Target, a Dabb family protein from Rhodobacterales: MIKHVVLLDLPKNYDEEELFNIMLGIEDLIQTIPGFTKFEHGPNRDFEGMSKAHAYGFICHFADEDTSRQYIVDPGHKAMGQRLVEMCNGGVKGITVIDLDLVAQKSV

Starting minibinder, 64 residues: MLAAGATPAERRAAAARLFVRRAERFREQGGSEEQREYLLRMFEKFVKRDLPPDQRDYVYYLLQ

Modelled complex:
């Protein structure tokens, strides 16, 4: 089980509609990528004040590493990723990607 | 999915179609009240204007 976690450094005046459309586009990949099982997204509440630069994030749930590799090369992912680069502070530098391999857990 | 070089209007129309499909999945699979409220909020804010009245009514039905 791979959790693909992405945190976004968004400018204060970011285009909310563009972000919404990007989220829809990524979620739709569930329909075409076997093993992409769940998509979650939302604003960072930053309860402990330790992540002020990351206003928004999303999580892709992948069944295995092969699914993650398929997502990485998927044209839909690449298109949505480029749009994220264009809207984030510092472009690609405003995007933090974390691939978590869950310890002692397997989901069906 | 939106093609590179699409006009803003084409992007909005494609996004509206994706949203309707997302609302259909919500109806079929269920979800939390929080998810329903989010989908309704985004629909009214960004999608409704790009749908004809019969599709607007359909979305409201889906998100009941």
């Amino acid at each position: 089980m791979i959790k693909h976690v992405v945190l976004l450094d968004l400018p204060k005046n970011y285009d909310e509609e563009e972000l919404f459309n990007i989220m829809l586009g990524i979620e739709d990949l569930i329909q075409t990528i076997p093993g992409f099982t769940k998509f979650e997204h939302g604003p960072n509440r930053d309860f402990e004040g330790m992540s002020k630069a990351h206003a928004y994030g999303f999580i892709c749930h992948f069944a295995d590493e092969d699914t993650s590799r398929q997502y990485i090369v998927d044209p839909g992912h690449k298109a949505m990723g480029q749009r994220l680069v264009e809207m984030c502070n510092g472009g690609v530098k405003g995007i933090t990607v974390i691939d978590l391999d869950l310890v002692a857990q397997k989901s069906v | 999915m939106l093609a590179a070089g699409a006009t803003p209007a084409e992007r909005r129309a494609a996004a509206a179609r994706l949203f309707v499909r997302r609302a259909e999945r919500f109806r079929e699979q269920g979800g939390s009240e929080e998810q329903r409220e989010y989908l309704l909020r985004m629909f009214e804010k960004f999608v409704k204007r790009d749908l004809p009245p019969d599709q607007r009514d359909y979305v409201y039905y889906l998100l009941q």

The site is largely helical. The target's Phe20 and Leu24 form a hydrophobic patch, flanked by acidic Glu16 and Glu17 at one end and Glu27 and Asp28 at the other. Its Asn21 and Gly25 lie alongside, near Met80 and Arg83 of another helical stretch.

The starting binder covers the patch with Leu18 and Phe19 from helix 1 and Met42, Phe46 and Val47 from helix 2. Its Arg21, Arg22, Lys45 and Arg49 form salt bridges with the flanking acids.

All structures and binding outcomes here are computational estimates, and none has been measured. Each mutant of the binder is made from and compared with the reference, the best design so far.

In the computational model, does Leu2Pro tighten or loosen the complex with the target?

Result: Neither; the modelled complex is about as tight as before. Leu2, in the binder's opening loop, only grazes the target's Arg83, and proline has no lasting contact. Binder Ala15 also leaves target Asn21, at little apparent cost. The starting design remains the reference.

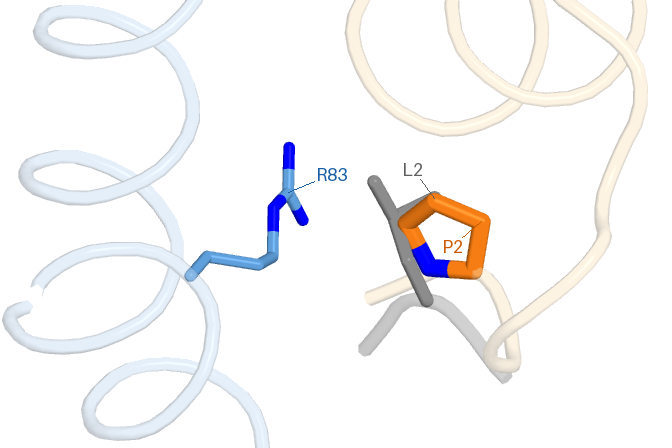
Leu2Pro near target Arg83, with the old side chain in gray, the new one in orange and target residues in blue. The close-ups each come from a single predicted structure, whose polar contacts are dashed; the description keeps to bonds found in a majority of the models.

True or false: the Leu18His mutant is predicted to bind less tightly than the reference.

Result: True, far less tightly. Leu18 in binder helix 1 rests against the target's Leu24 and Asp28, and with histidine the model cannot place the binder reliably. A polar ring is probably a poor replacement for leucine on the hydrophobic patch. Leu18 stays.

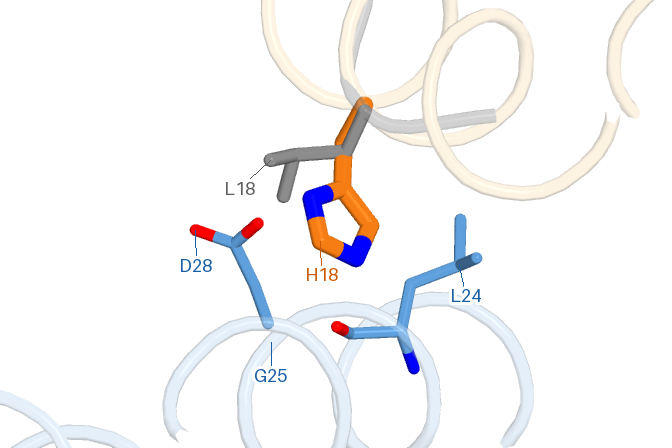
Leu18His laid onto the earlier design's pose, with target Leu24, Gly25 and Asp28.

In the model, is a mutant combining Leu2Pro, Ala14Trp and Gln35Glu likely to gain or lose affinity?

Result: It is predicted to gain affinity. Ala14 in binder helix 1 has no stable partner, whereas tryptophan lies against the target's Gly25 and Met80. Glycine has no side chain, so it can leave room for a broad ring. Binder position 35, in helix 2, stays out of contact, Pro2 gives up the light touch on target Arg83, and binder Arg25 leaves target Gln31. Trp14 is the plausible contributor, but it is not tested alone. All three substitutions enter the reference.

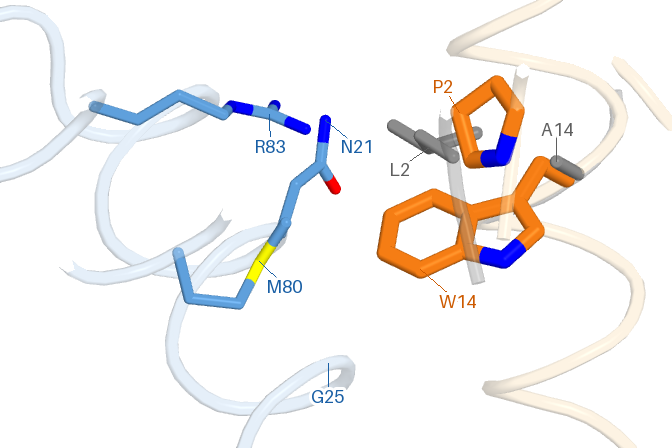
Ala14Trp and Leu2Pro, with target Asn21, Gly25, Met80 and Arg83.

Does Glu34Arg tighten or loosen the modelled complex?

Result: It tightens the modelled complex. Glu34 in binder helix 2 has no steady contact, and arginine only brushes the target's Pro43. Elsewhere, binder Arg41 gains a salt bridge with target Glu16, while binder Phe19 loses target Leu24. The benefit may be indirect, with a more positive helix suiting the acidic site. Arg34 is carried forward.

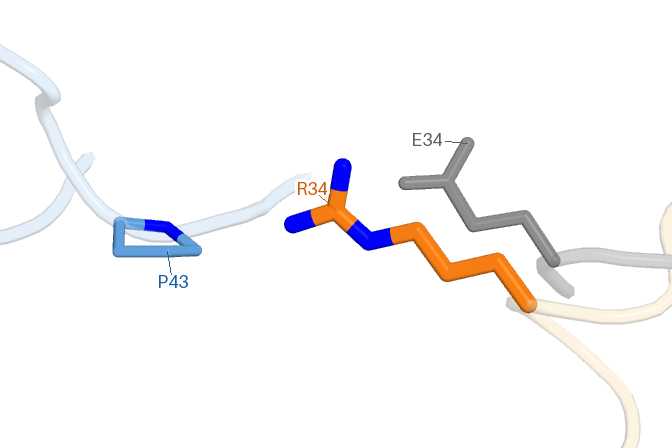
Glu34Arg, with target Pro43.

True or false: the Val47Tyr mutant is expected to bind less tightly than the reference.

Result: True, predicted binding is weaker. In binder helix 2, Val47 just reaches the target's Phe20. Tyrosine presses against target Phe20 and Leu24 and hydrogen-bonds to Asn21. Binder Arg25 also meets target Glu27, but binder Tyr38 loses target His41. The larger ring may disturb the surrounding fit despite its added contacts. Val47 stays.

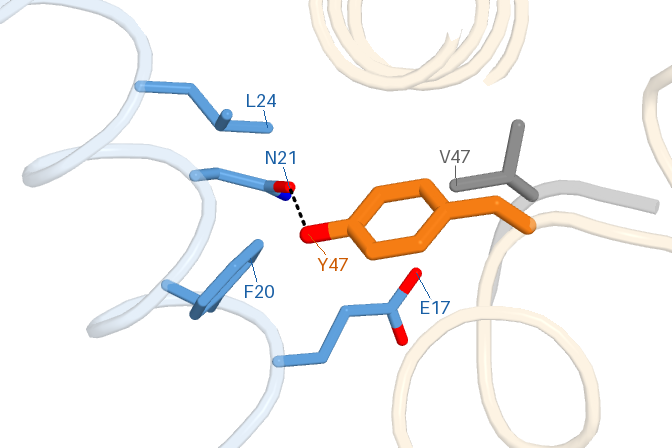
Val47Tyr, with target Glu17, Phe20, Asn21 and Leu24.

Is the Asp50Leu mutant expected to gain or lose affinity?

Result: Likely neither; predicted affinity holds about level. Neither side chain at this binder loop position keeps contact with the target. Binder Phe46 picks up packing against target Phe20 without a clear benefit, and the reference is unchanged.

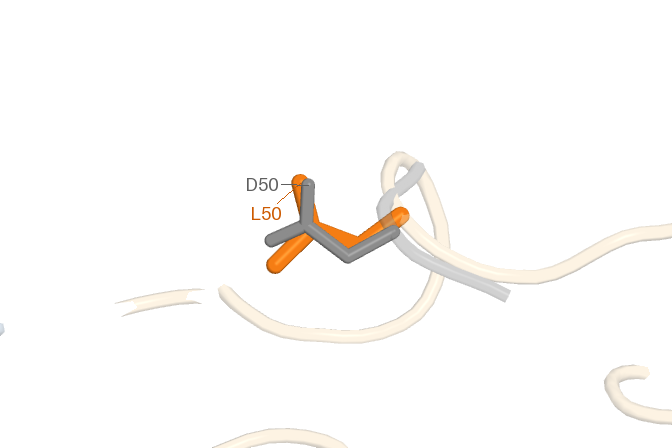
Asp50Leu, with no target residue close enough to be drawn.

In the model, does Arg11Asn tighten or loosen the complex?

Result: The computed complex tightens. Arg11 in binder helix 1 puts a positive charge near the target's Arg83, while neutral asparagine hydrogen-bonds to that residue. Exchanging repulsion for a hydrogen bond probably explains the gain, even though binder Met1 leaves target Met80. Asn11 joins the reference.

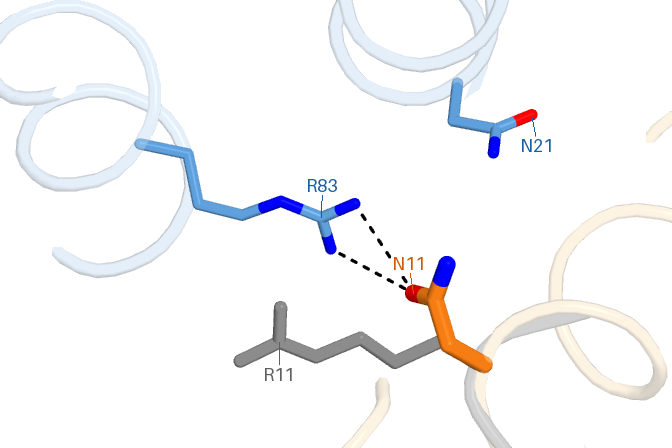
Arg11Asn, with target Asn21 and Arg83.

True or false: the mutant with Met1Glu, Arg21Met and Phe46Asn is predicted to bind less tightly than the reference.

Result: True, by a wide margin, and no dependable pose emerges. In the reference, the binder's terminal Met1 lies on target Gly76, its Arg21 in helix 1 pairs with target Asp28, and its Phe46 in helix 2 leans on target Glu16 and Glu17. Losing a salt bridge and nonpolar packing together is presumably costly, but the effects cannot be separated. None is kept.

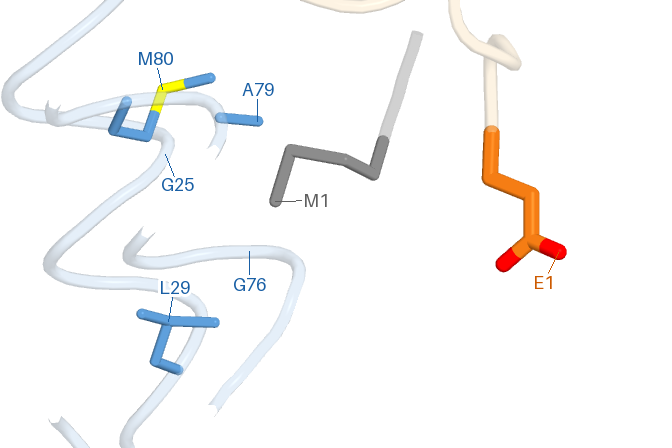
Met1Glu laid onto the earlier design's pose, with target Gly25, Leu29, Gly76, Ala79 and Met80.

Is a mutant combining Ala3Gly, Asn11Arg and Glu37Arg predicted to gain or lose affinity?

Result: It is predicted to lose affinity. Restoring arginine at binder position 11 removes the hydrogen bond to target Arg83, although binder Met1 regains target Met80. Binder positions 3, in the loop, and 37, in helix 2, have no lasting contacts before or after. The earlier Arg11Asn result points to position 11 as the probable cause. The reference stands.

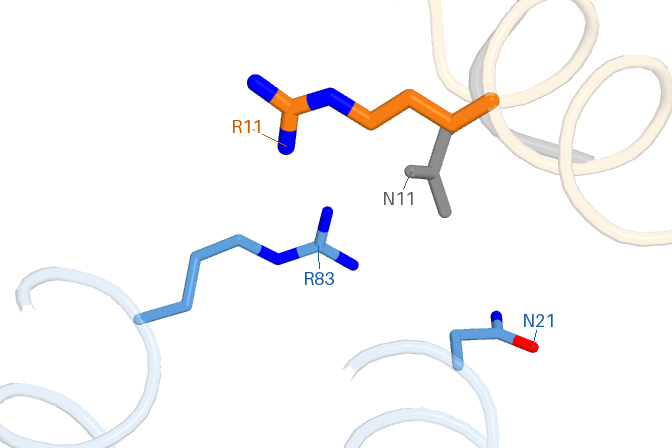
Asn11Arg, with target Asn21 and Arg83.

Does Asn11Ile make the computed complex tighter or looser?

Result: Much looser, in the model. Isoleucine's side chain cannot hydrogen-bond to the target's Arg83 and only skims its Asn21. The pose shifts, and the binder's Ala15, Tyr38 and Arg49 lose their respective target partners, Asn21, Phe20 and Glu17. A branched, nonpolar residue here seems to unsettle the wider interface. Asn11 stays.

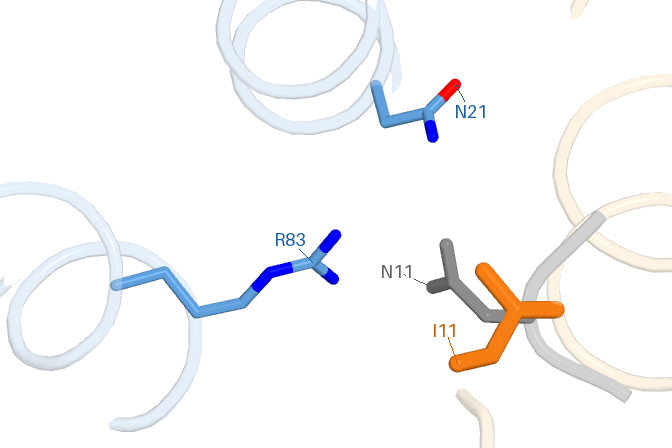
Asn11Ile, with target Asn21 and Arg83.

True or false: combining Pro2Ala, Trp14His and Arg34Glu gives weaker predicted binding than the reference.

Result: True, far weaker. Histidine does not keep tryptophan's packing against target Gly25 and Met80, and binder Ala2 lacks proline's faint contact with target Arg83. Binder position 34 has no steady contact either way, yet the bridge from binder Arg41 to target Glu16 disappears, as does the bond from binder Asn11 to target Arg83. The changes at 14 and 34 may both contribute. The mutant is set aside.

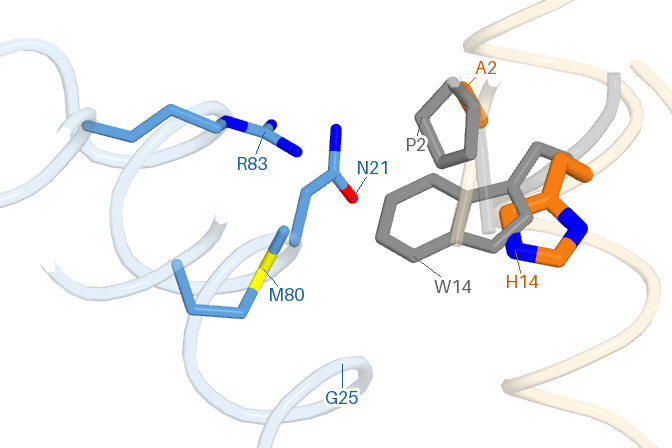
Trp14His and Pro2Ala, with target Asn21, Gly25, Met80 and Arg83.

In the model, is the Asn11Tyr mutant likely to gain or lose affinity?

Result: It is expected to lose affinity. Tyrosine settles against the target's Asn21 and Arg83, and binder Met1 returns to target Met80, but the hydrogen bond is gone. With arginine and isoleucine also falling short, the position appears to prefer a short polar side chain that can bond to target Arg83. Asn11 is retained.

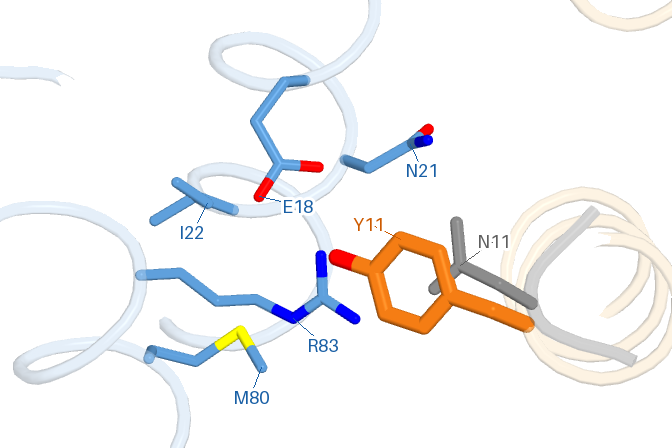
Asn11Tyr, with target Glu18, Asn21, Ile22, Met80 and Arg83.

In the model, does Ala4Pro tighten or loosen the complex?

Result: Neither; modelled binding is essentially unchanged. This binder loop position engages the target with neither side chain, and renewed contact between binder Met1 and target Met80 brings no evident advantage. The reference keeps Ala4.

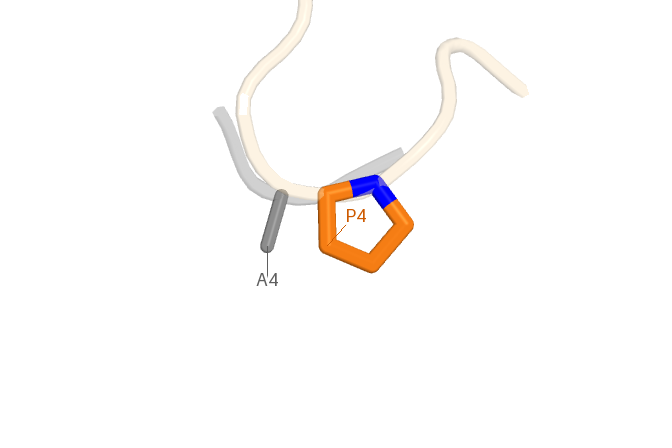
Ala4Pro, with no target residue near enough to show.

True or false: the Ala3Gly mutant is predicted to bind less tightly than the reference.

Result: False; predicted binding is roughly equal. Neither residue in this part of the binder's loop holds on to the target. This suggests that the earlier loss with Ala3Gly, Asn11Arg and Glu37Arg comes from one or both of the other substitutions. Ala3 stays.

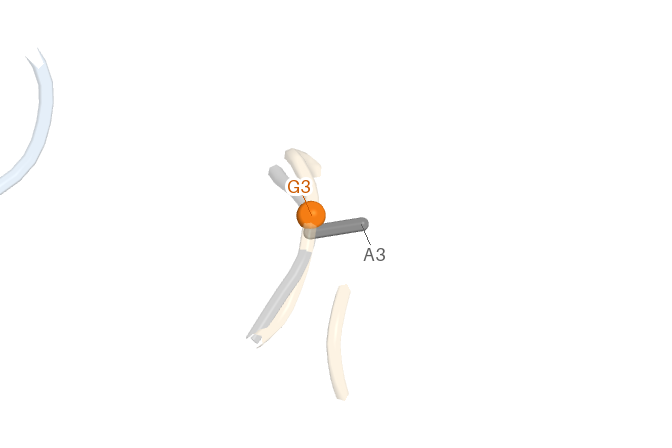
Ala3Gly, with no target residue within drawing distance.

Is a mutant carrying Phe19Leu, Arg22Lys and Arg49Ala expected to gain or lose affinity?

Result: It is predicted to lose affinity. In binder helix 1, Leu19 still meets target Phe20, and Lys22 keeps the salt bridge to target Glu27 but lacks arginine's packing against target Leu24. Alanine at binder loop position 49 gives up the bridge to target Glu17. The binder's Ala15 and Tyr38 also leave target Asn21 and Phe20, while its Met1 gains target Met80. Several losses may add up, and none of the substitutions is kept.

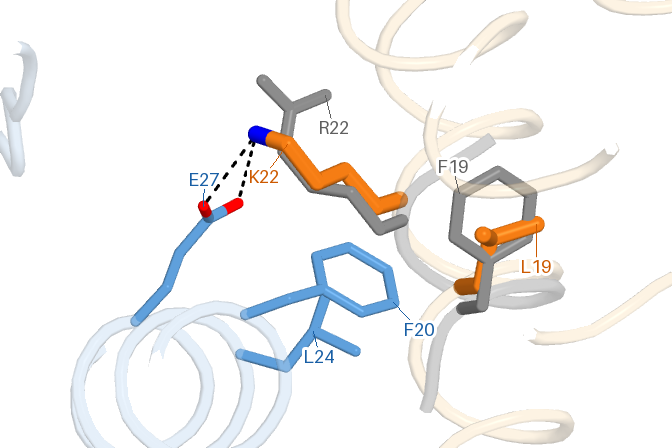
Arg22Lys and Phe19Leu, with target Phe20, Leu24 and Glu27.

Do Ala4Pro, Pro8Arg and Trp14Asp together tighten or loosen the modelled complex?

Result: They loosen the modelled complex greatly. Arg8 in binder helix 1 forms a salt bridge to target Asp15 where proline has no contact, and binder Pro4 has no partner. Aspartate at binder position 14 loses target Gly25 and Met80, and binder Asn11 loses target Arg83, though binder Phe19 regains target Leu24. Since Ala4Pro alone is neutral, replacing the large ring with a small acid is the likeliest cause, but Pro8Arg cannot be excluded. The reference stands.

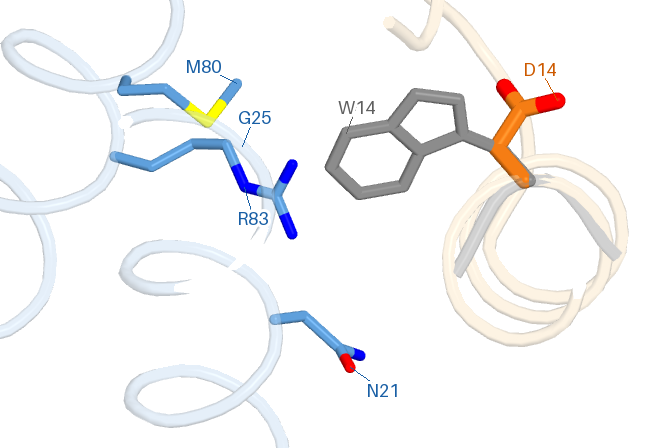
Trp14Asp, with target Asn21, Gly25, Met80 and Arg83.

True or false: the mutant with Asn11Tyr, Lys45Val and Phe46Leu is expected to bind less tightly than the reference.

Result: True, far less tightly, and its placement on the target is uncertain. The substitutions remove the binder's hydrogen-bond partner for target Arg83 and, in helix 2, the lysine paired with target Glu16 and the ring lying on target Glu16 and Glu17. Asn11Tyr alone costs less, so the helix 2 changes probably add to the damage. None is carried forward.

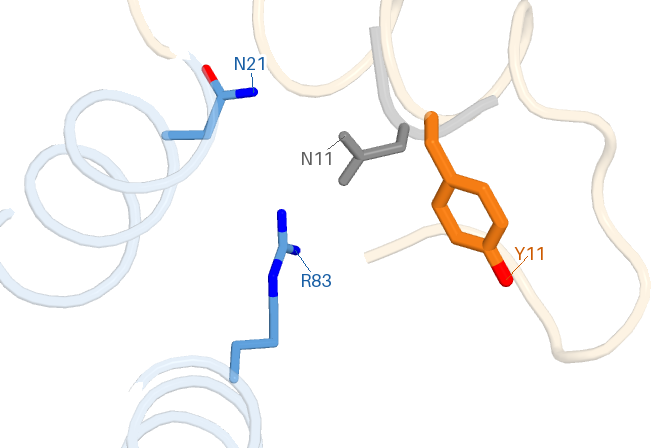
Asn11Tyr laid onto the earlier design's pose, with target Asn21 and Arg83.

The best design overall carries Leu2Pro, Arg11Asn, Ala14Trp, Glu34Arg and Gln35Glu. It has a confidently modelled interface and is predicted to bind far better than the start.

Final sequence: MPAAGATPAENRAWAARLFVRRAERFREQGGSEREREYLLRMFEKFVKRDLPPDQRDYVYYLLQ

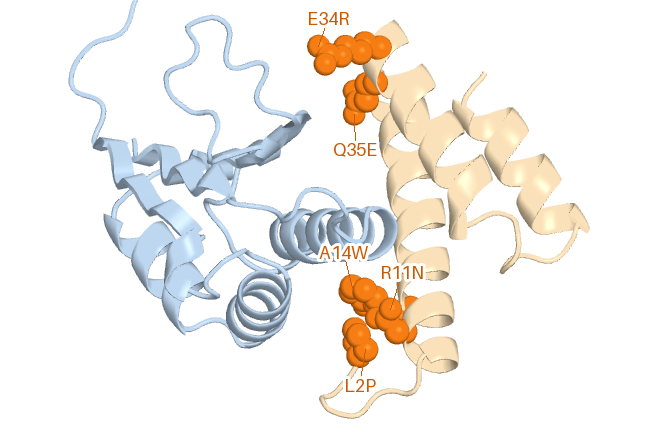
The whole final complex, with the target in pale blue, the binder in pale orange and side chains that differ from the start as orange spheres.

The predictions favor a binder with a hydrophobic center and positively charged edges. Its Leu18, Phe19, Tyr38 and Met42 cover the target's Phe20 and Leu24, while its Phe46 lies on target Glu16 and Glu17. Around them, binder Arg21 pairs with target Asp28, binder Arg22 and Arg25 with target Glu27, binder Arg41 and Lys45 with target Glu16, and binder Arg49 with target Glu17. Arginine is also favored over glutamate at binder position 34.

The target's basic Arg83 calls for different chemistry, and a small, neutral hydrogen-bonding residue, Asn11, fares best opposite it. Nearby, a large aromatic side chain at binder position 14 appears to suit target Gly25 and Met80, although that evidence comes only from combined substitutions.

The models give little reward for the changes tried at binder loop positions 2, 3, 4 and 50. They argue against histidine at 18, tyrosine at 47, and arginine, isoleucine or tyrosine at 11. Less directly, they also warn against shrinking the binder's Trp14, replacing its Phe46 or stripping away the basic residues that meet the target's acids.